# Fitting a minibinder to a Fusobacterium helix-turn-helix regulator

A phenylalanine projects from one helix of the target, a helix-turn-helix transcriptional regulator from Fusobacterium, possibly just one domain of the protein. Every structure here, and every verdict on binding, comes from computation rather than measurement.

Target: MKGDLSKFLAIKRIENNENLFDMARKLDISIAYLSSIENGKREIPRDFFEKIKKNYNLNLSEEEKLKKIISYTKKIVIDMKELSEDRKDISLRYARKIQSLSEEKLRKLREILWEEENDDDFE

Starting minibinder: SDRIARARAELDRRVDEIAAGAPSADDLERLSDLALRALDRVWDWIDEVEREEPDEERVARLQRRADEAFDRVFRRIEELRAAQ

Folding the sequences together gives this model.
Amino acid sequence: MKGDLSKFLAIKRIENNENLFDMARKLDISIAYLSSIENGKREIPRDFFEKIKKNYNLNLSEEEKLKKIISYTKKIVIDMKELSEDRKDISLRYARKIQSLSEEKLRKLREILWEEENDDDFE
Amino acid sequence: SDRIARARAELDRRVDEIAAGAPSADDLERLSDLALRALDRVWDWIDEVEREEPDEERVARLQRRADEAFDRVFRRIEELRAAQ
């Protein structure tokens, strides 16, 4: 099943009239390695975003899209060591419930998380 | 191990055949597709090996061997393209 990274990279190859061989050469990685990353067989390397940005002229929308694609393929590890008891408890409950939350509850959670980003000091 | 070697040997034979016949751009594109599909089959086989007998170091060794073997095939294809 082709994922978001595979689609993103395929579009870039089409736009530049390239095949996988051309892209691998530009990124200075082997064709097999690029294939494995694109098909989800290996982790995306830490410098991959910068390699793409350096070799392809990404607009801001494309940069944000690629950053999201890369971050969504990673596992998030929450280090509990320095968290307060309440934060530890919430983190564990989040991990158990995130995949089963109703759409309504998910929307409320989103509102809470984005509200802190939009903290409003006037009113 | 010998699955990777067999795939490389078959691909090397096809590269030799194409090289002998003054390859067209279409010939080289088809050869590239063949090599990429063969690589995908090797990745799937390595995944199966891991499922049957998990061994992180063994899987890493197989992945490196596949990468090295196919990289050599891909370089040969690129050399034919450059000679066009």
């Amino acid at each position: 099943m082709k994922g978001d990274l595979s689609k993103f990279l395929a579009i870039k190859r089409i736009e530049n009239n390239e095949n996988l061989f051309d892209m691998a050469r530009k990124l200075d990685i082997s064709i097999a390695y690029l294939s494995s990353i694109e098909n989800g067989k290996r982790e995306i390397p830490r410098d991959f975003f910068e390699k793409i940005k350096k070799n392809y002229n990404l607009n801001l929308s494309e940069e944000e899209k690629l950053k999201k694609i890369i971050s969504y393929t990673k596992k998030i590890v929450i280090d509990m060591k320095e968290l307060s008891e309440d934060r530890k408890d919430i983190s564990l409950r989040y991990a158990r419930k995130i995949q089963s939350l109703s759409e309504e509850k998910l929307r409320k959670l989103r509102e809470i998380l984005w509200e802190e980003e939009n903290d409003d000091d006037f009113e | 191990s010998d699955r990777i070697a067999r795939a490389r040997a078959e691909l090397d034979r096809r590269v030799d055949e194409i090289a002998a016949g003054a390859p067209s751009a279409d010939d080289l594109e088809r050869l590239s597709d063949l090599a990429l599909r063969a690589l995908d089959r090797v990745w799937d086989w390595i995944d199966e090996v891991e499922r049957e007998e998990p061994d992180e170091e063994r899987v890493a060794r197989l992945q490196r061997r596949a990468d090295e073997a196919f990289d050599r095939v891909f370089r040969r294809i690129e050399e034919l393209r450059a000679a066009q």

That phenylalanine is the target's Phe21, which the binder meets with its second and third helices. Mutations always refer to the binder, and each mutant is made from and compared with the current lead, initially the starting design.

## Mutant 1

Q: In helix 3, Asp67 hydrogen-bonds to target Ser30, while Arg81 grazes Asn19 and Phe21. What do D67Y and R81S do?

A: The mutant is more likely to bind, by the model, and becomes the current lead. Tyr67 packs against target Ala32 and Tyr33, Ser81 makes no steady contact, and binder Glu78 gains Ile31. The added packing may help, though neither mutation is tested alone.

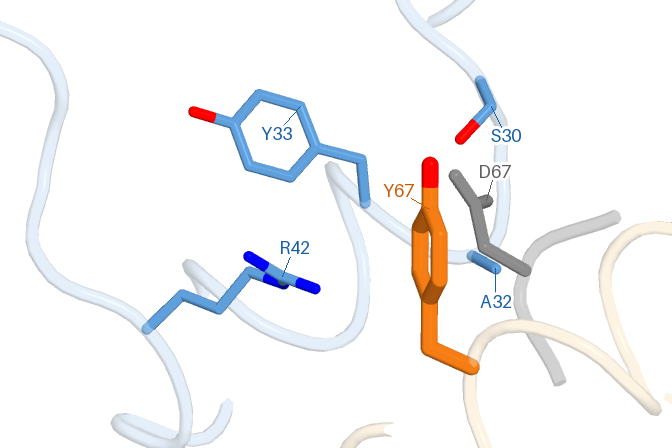
D67Y near target Ser30, Ala32, Tyr33 and Arg42, with the old side chain gray, the new one orange and target residues blue. In every panel, a dashed line is a polar contact in that particular model; the text goes by what most predictions agree on, which may be fewer bonds.

## Mutant 2

Q: In helix 2, Ser32 rests on target Phe21, and Leu36 on Leu20 and Phe21. How do S32I and L36D fare?

A: Binding is less likely, by the model, and no reliable pose emerges. Aspartate against nonpolar side chains is a plausible cost, but the bulkier Ile32 could also contribute.

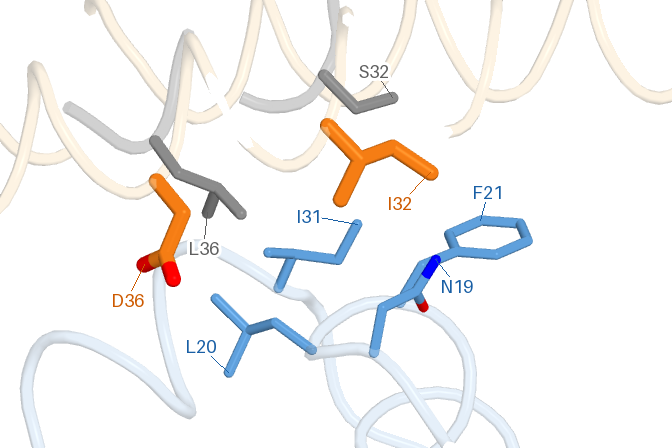
L36D and S32I near target Asn19, Leu20, Phe21 and Ile31.

## Mutant 3

Q: In helix 3, Ile77 touches target Phe21, and Glu78 touches Phe21 and Ile31. What follows from I77L with E78F?

A: The model finds this pair far less likely to bind and cannot place it confidently. Both new residues are hydrophobic, so nonpolar character alone seems insufficient here.

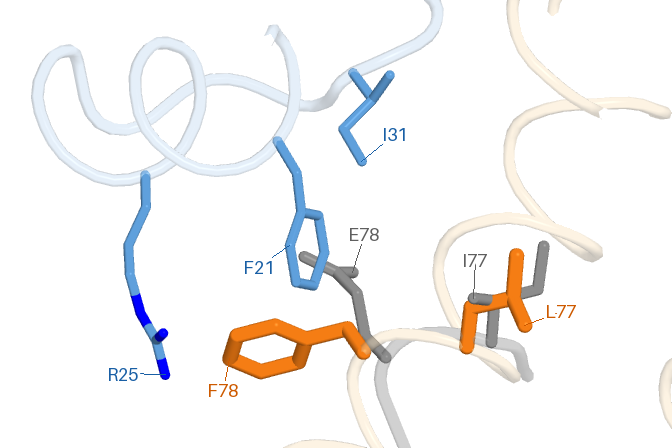
E78F and I77L near target Phe21, Arg25 and Ile31.

## Mutant 4

Q: Leu36 lies against target Leu20 and Phe21. What happens with L36W?

A: Predicted binding becomes far less likely, with no dependable pose. The indole is probably too large for the space leucine fills.

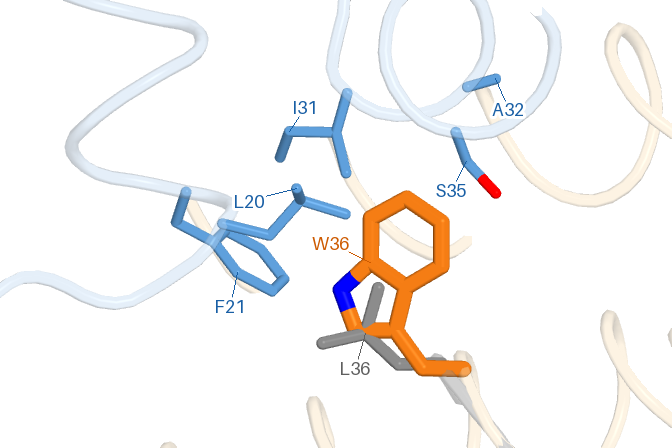
L36W, laid onto the earlier design's pose, near target Leu20, Phe21, Ile31, Ala32 and Ser35.

## Mutant 5

Q: Glu78 packs against target Phe21 and Ile31. What is the effect of E78D?

A: The mutant is less likely to bind, by the model, and its placement is uncertain. Aspartate keeps the charge but is one methylene shorter, suggesting that glutamate's reach matters.

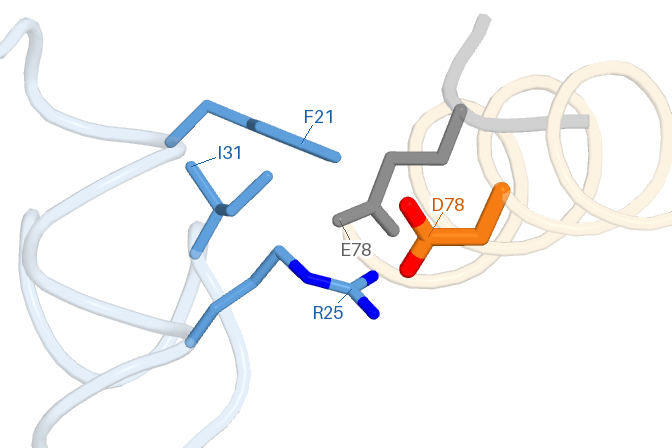
E78D near target Phe21, Arg25 and Ile31.

## Mutant 6

Q: Leu39 in helix 2 brushes target Ala32 and Ser35, while Phe74 in helix 3 packs against Phe21, Ile31 and Ala32. What about L39G with F74Q?

A: By the model, binding is far less likely, and no convincing complex forms. Glutamine brings a polar group to a nonpolar patch, and glycine can weaken a helix; either could be responsible.

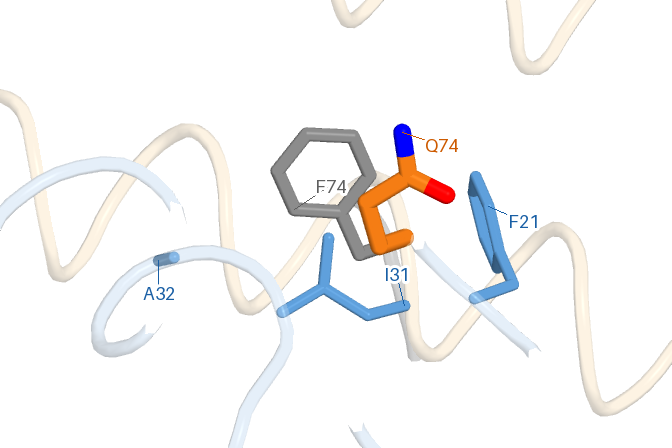
F74Q, laid onto the earlier design's pose, near target Phe21, Ile31 and Ala32.

## Mutant 7

Q: Asp47 in helix 2 forms a salt bridge with target Lys41. How does D47Y compare?

A: It is far less likely to bind, by the model, and has no trustworthy pose. Tyrosine cannot supply the negative charge that pairs with lysine, and its bulk may add to the cost.

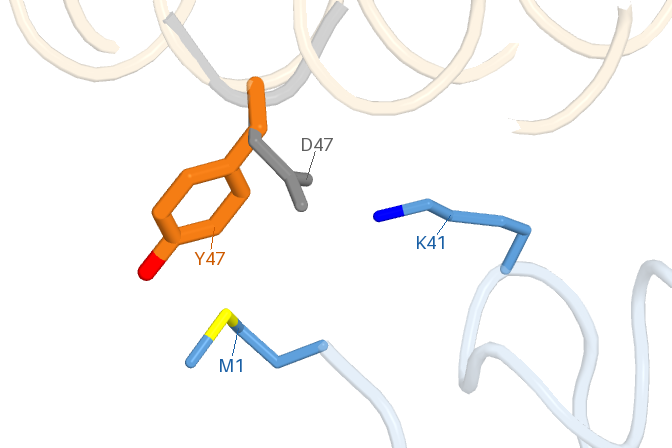
D47Y, laid onto the earlier design's pose, near target Met1 and Lys41.

## Mutant 8

Q: Tyr67 contacts target Ala32 and Tyr33, and Phe74 covers Phe21, Ile31 and Ala32. What do Y67W and F74H do?

A: The model rates binding far less likely and settles on no clear arrangement. Both positions stay aromatic, but histidine's polarity or tryptophan's size may spoil the fit.

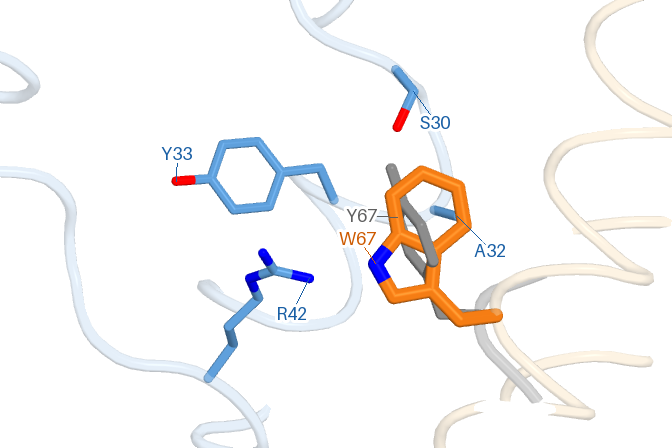
Y67W near target Ser30, Ala32, Tyr33 and Arg42.

## Mutant 9

Q: Phe74 sits against target Phe21, Ile31 and Ala32. What does F74V do on its own?

A: This mutant is far less likely to bind, by the model, and its position is unresolved. Valine is nonpolar but probably too short to span the patch.

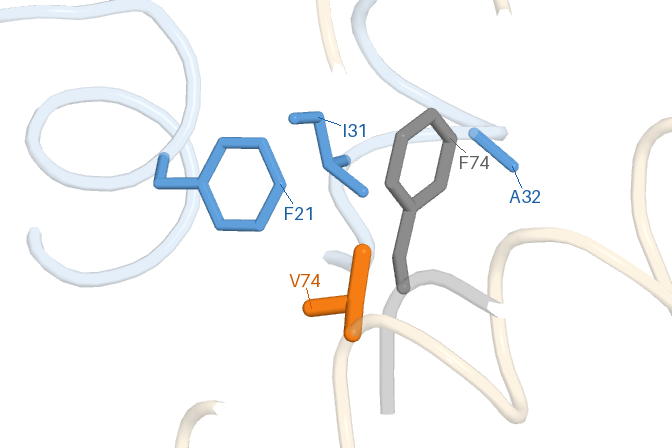
F74V near target Phe21, Ile31 and Ala32.

## Mutant 10

Q: Leu36 packs against target Leu20 and Phe21. What comes of L36I?

A: Binding is far more likely, by the model, and this becomes the current lead. Ile36 touches the same residues, so the contacts do not explain the gain. Branching nearer the backbone may give a closer fit.

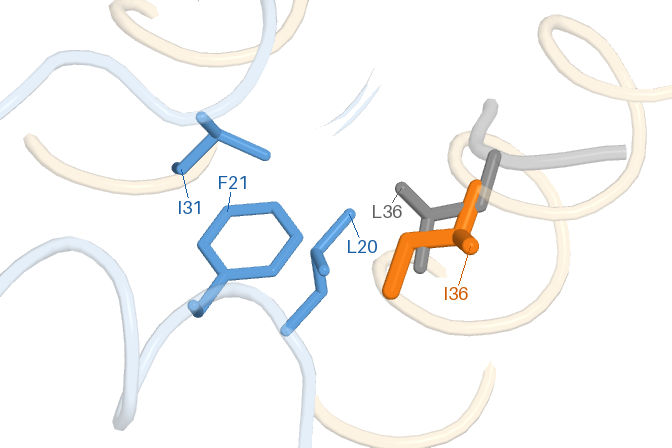
L36I near target Leu20, Phe21 and Ile31.

## Mutant 11

Q: Phe74 still contacts target Phe21, Ile31 and Ala32. How does F74W fare?

A: The prediction is that it is far less likely to bind, with no reliable pose. Since both a larger and a smaller side chain do poorly, this spot appears selective for size and shape.

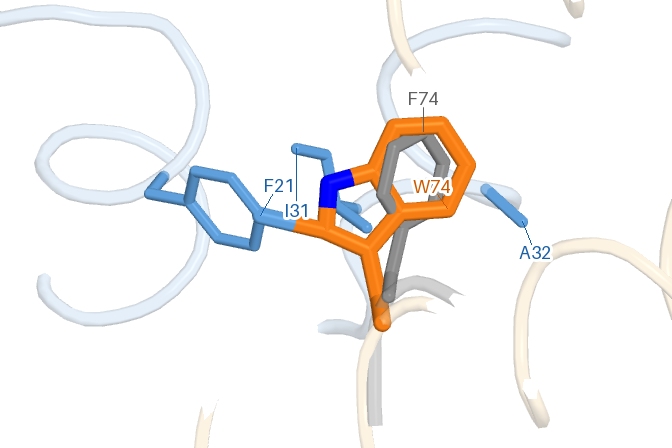
F74W near target Phe21, Ile31 and Ala32.

## Mutant 12

Q: Ser32 touches target Phe21, and Glu78 touches Phe21 and Ile31. What follows from S32A with E78L?

A: By the model, the pair is far less likely to bind, and docking is uncertain. Each mutation removes a polar group at the patch's edge, which may matter, but the lost contacts cannot tell us which is responsible.

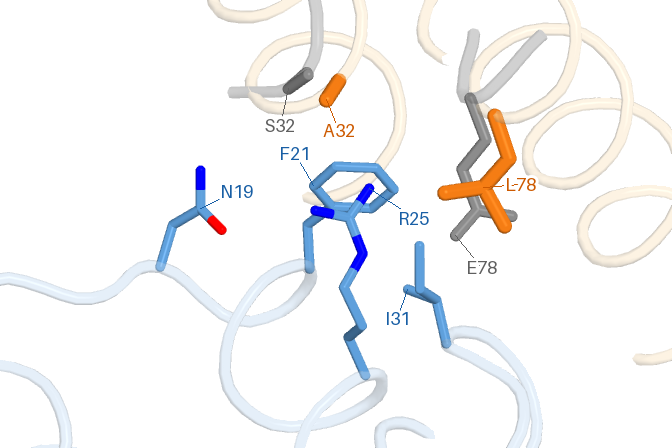
E78L and S32A near target Asn19, Phe21, Arg25 and Ile31.

## Mutant 13

Q: Ile36 meets target Leu20 and Phe21, while Phe74 meets Phe21, Ile31 and Ala32. What happens with I36V and F74L?

A: The mutant is less likely to bind, by the model. Val36 keeps Leu20, Leu74 keeps Ile31 and Ala32, and binder Asp71 gains a hydrogen bond to Ser30. Both smaller side chains lose Phe21, however, which probably outweighs that gain.

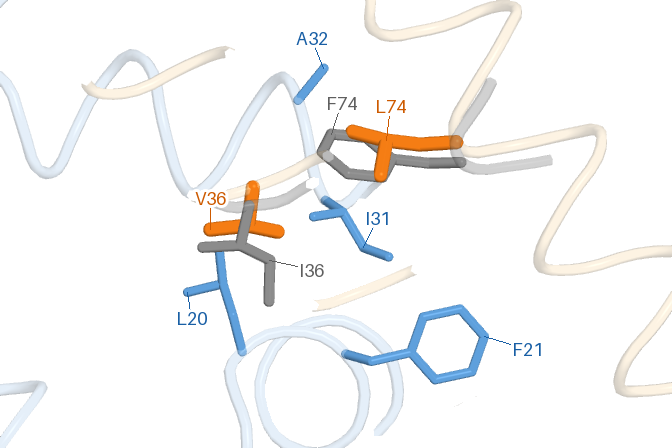
F74L and I36V near target Leu20, Phe21, Ile31 and Ala32.

## Mutant 14

Q: Ile36 packs against target Leu20 and Phe21, and Leu39 just reaches Ser35. What do I36A and L39Q do?

A: The model makes binding far less likely and offers no firm placement. Alanine probably leaves a gap beside Phe21, although the polar Gln39 may share the blame.

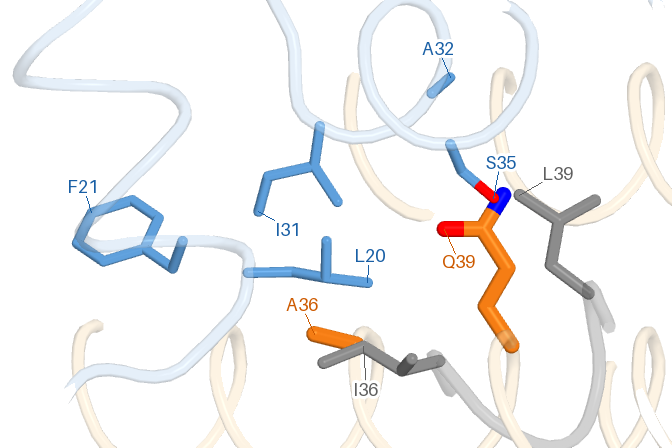
I36A and L39Q near target Leu20, Phe21, Ile31, Ala32 and Ser35.

## Mutant 15

Q: Asp40 in helix 2 forms a salt bridge with target Lys2, and Gln63 in helix 3 lies against Lys41. How do D40E and Q63R compare?

A: Together they are far less likely to bind, by the model, and yield no credible pose. Arg63 may repel Lys41, or the longer Glu40 may misalign its salt bridge.

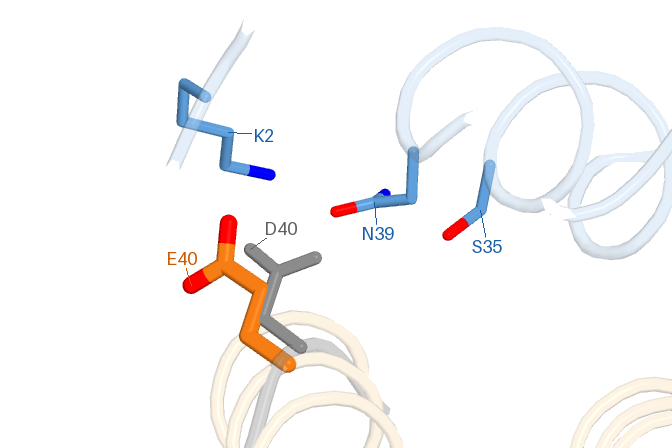
D40E, laid onto the earlier design's pose, near target Lys2, Ser35 and Asn39.

## Mutant 16

Q: Gln63 rests on target Lys41, and Tyr67 on Ala32 and Tyr33. What is the effect of Q63E with Y67E?

A: This mutant is more likely to bind, by the model, and becomes the current lead. Glu63 still packs against Lys41, while Glu67 packs against and hydrogen-bonds to target Ser36 and forms a salt bridge with Arg42. Elsewhere, binder Leu39 gains Ala32, Trp43 gains Ser35, and Asp71 hydrogen-bonds to Ser30. Added negative charge plausibly suits this basic region, though neither mutation can be credited alone.

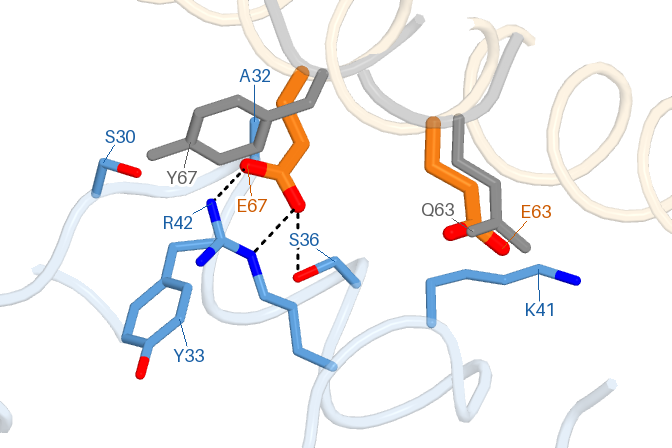
Y67E and Q63E near target Ser30, Ala32, Tyr33, Ser36, Lys41 and Arg42.

## What the target wants

Mutant 16 is the best overall, carrying L36I, Q63E, D67E and R81S relative to the start. By the model, it is far more likely to bind than the starting design, and its interface is confidently predicted.

Final minibinder: SDRIARARAELDRRVDEIAAGAPSADDLERLSDLAIRALDRVWDWIDEVEREEPDEERVARLERRAEEAFDRVFRRIEELSAAQ

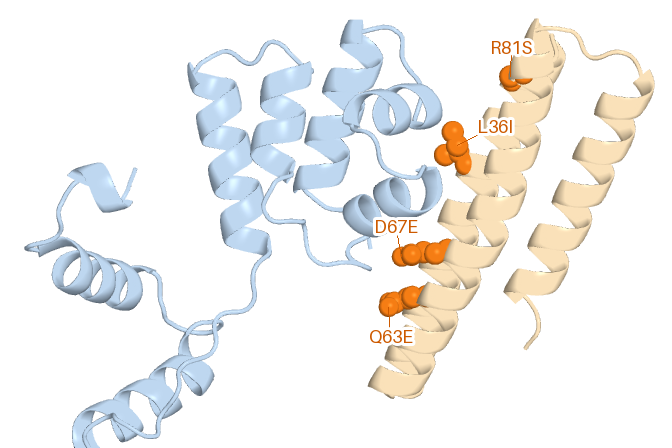
The final complex, with the target pale blue, the binder pale orange and side chains that differ from the start as orange spheres.

The predictions favor closely fitted nonpolar side chains on the target's Leu20, Phe21, Ile31 and Ala32: isoleucine at binder position 36 and phenylalanine at 74. Binder Ser32, Leu39, Ile77 and Glu78 complete this patch, though only Glu78 is tested alone.

Toward the target's basic residues, the predictions favor acids: binder Asp40 facing Lys2, Asp47 and Glu63 facing Lys41, and Glu67 reaching Arg42. Binder Trp43, never mutated, packs against target Ser35, Ser36, Asn39 and Lys41, while Asp71 hydrogen-bonds to Ser30 and the backbone of Ala32.

The predictions argue against tryptophan at binder positions 36 or 74, valine at 74, shortening Glu78 and replacing Asp47 with tyrosine. Paired mutations also caution against small or polar residues at 36 and 74, hydrophobic replacements at 78 and positive charge beside the target's Lys41.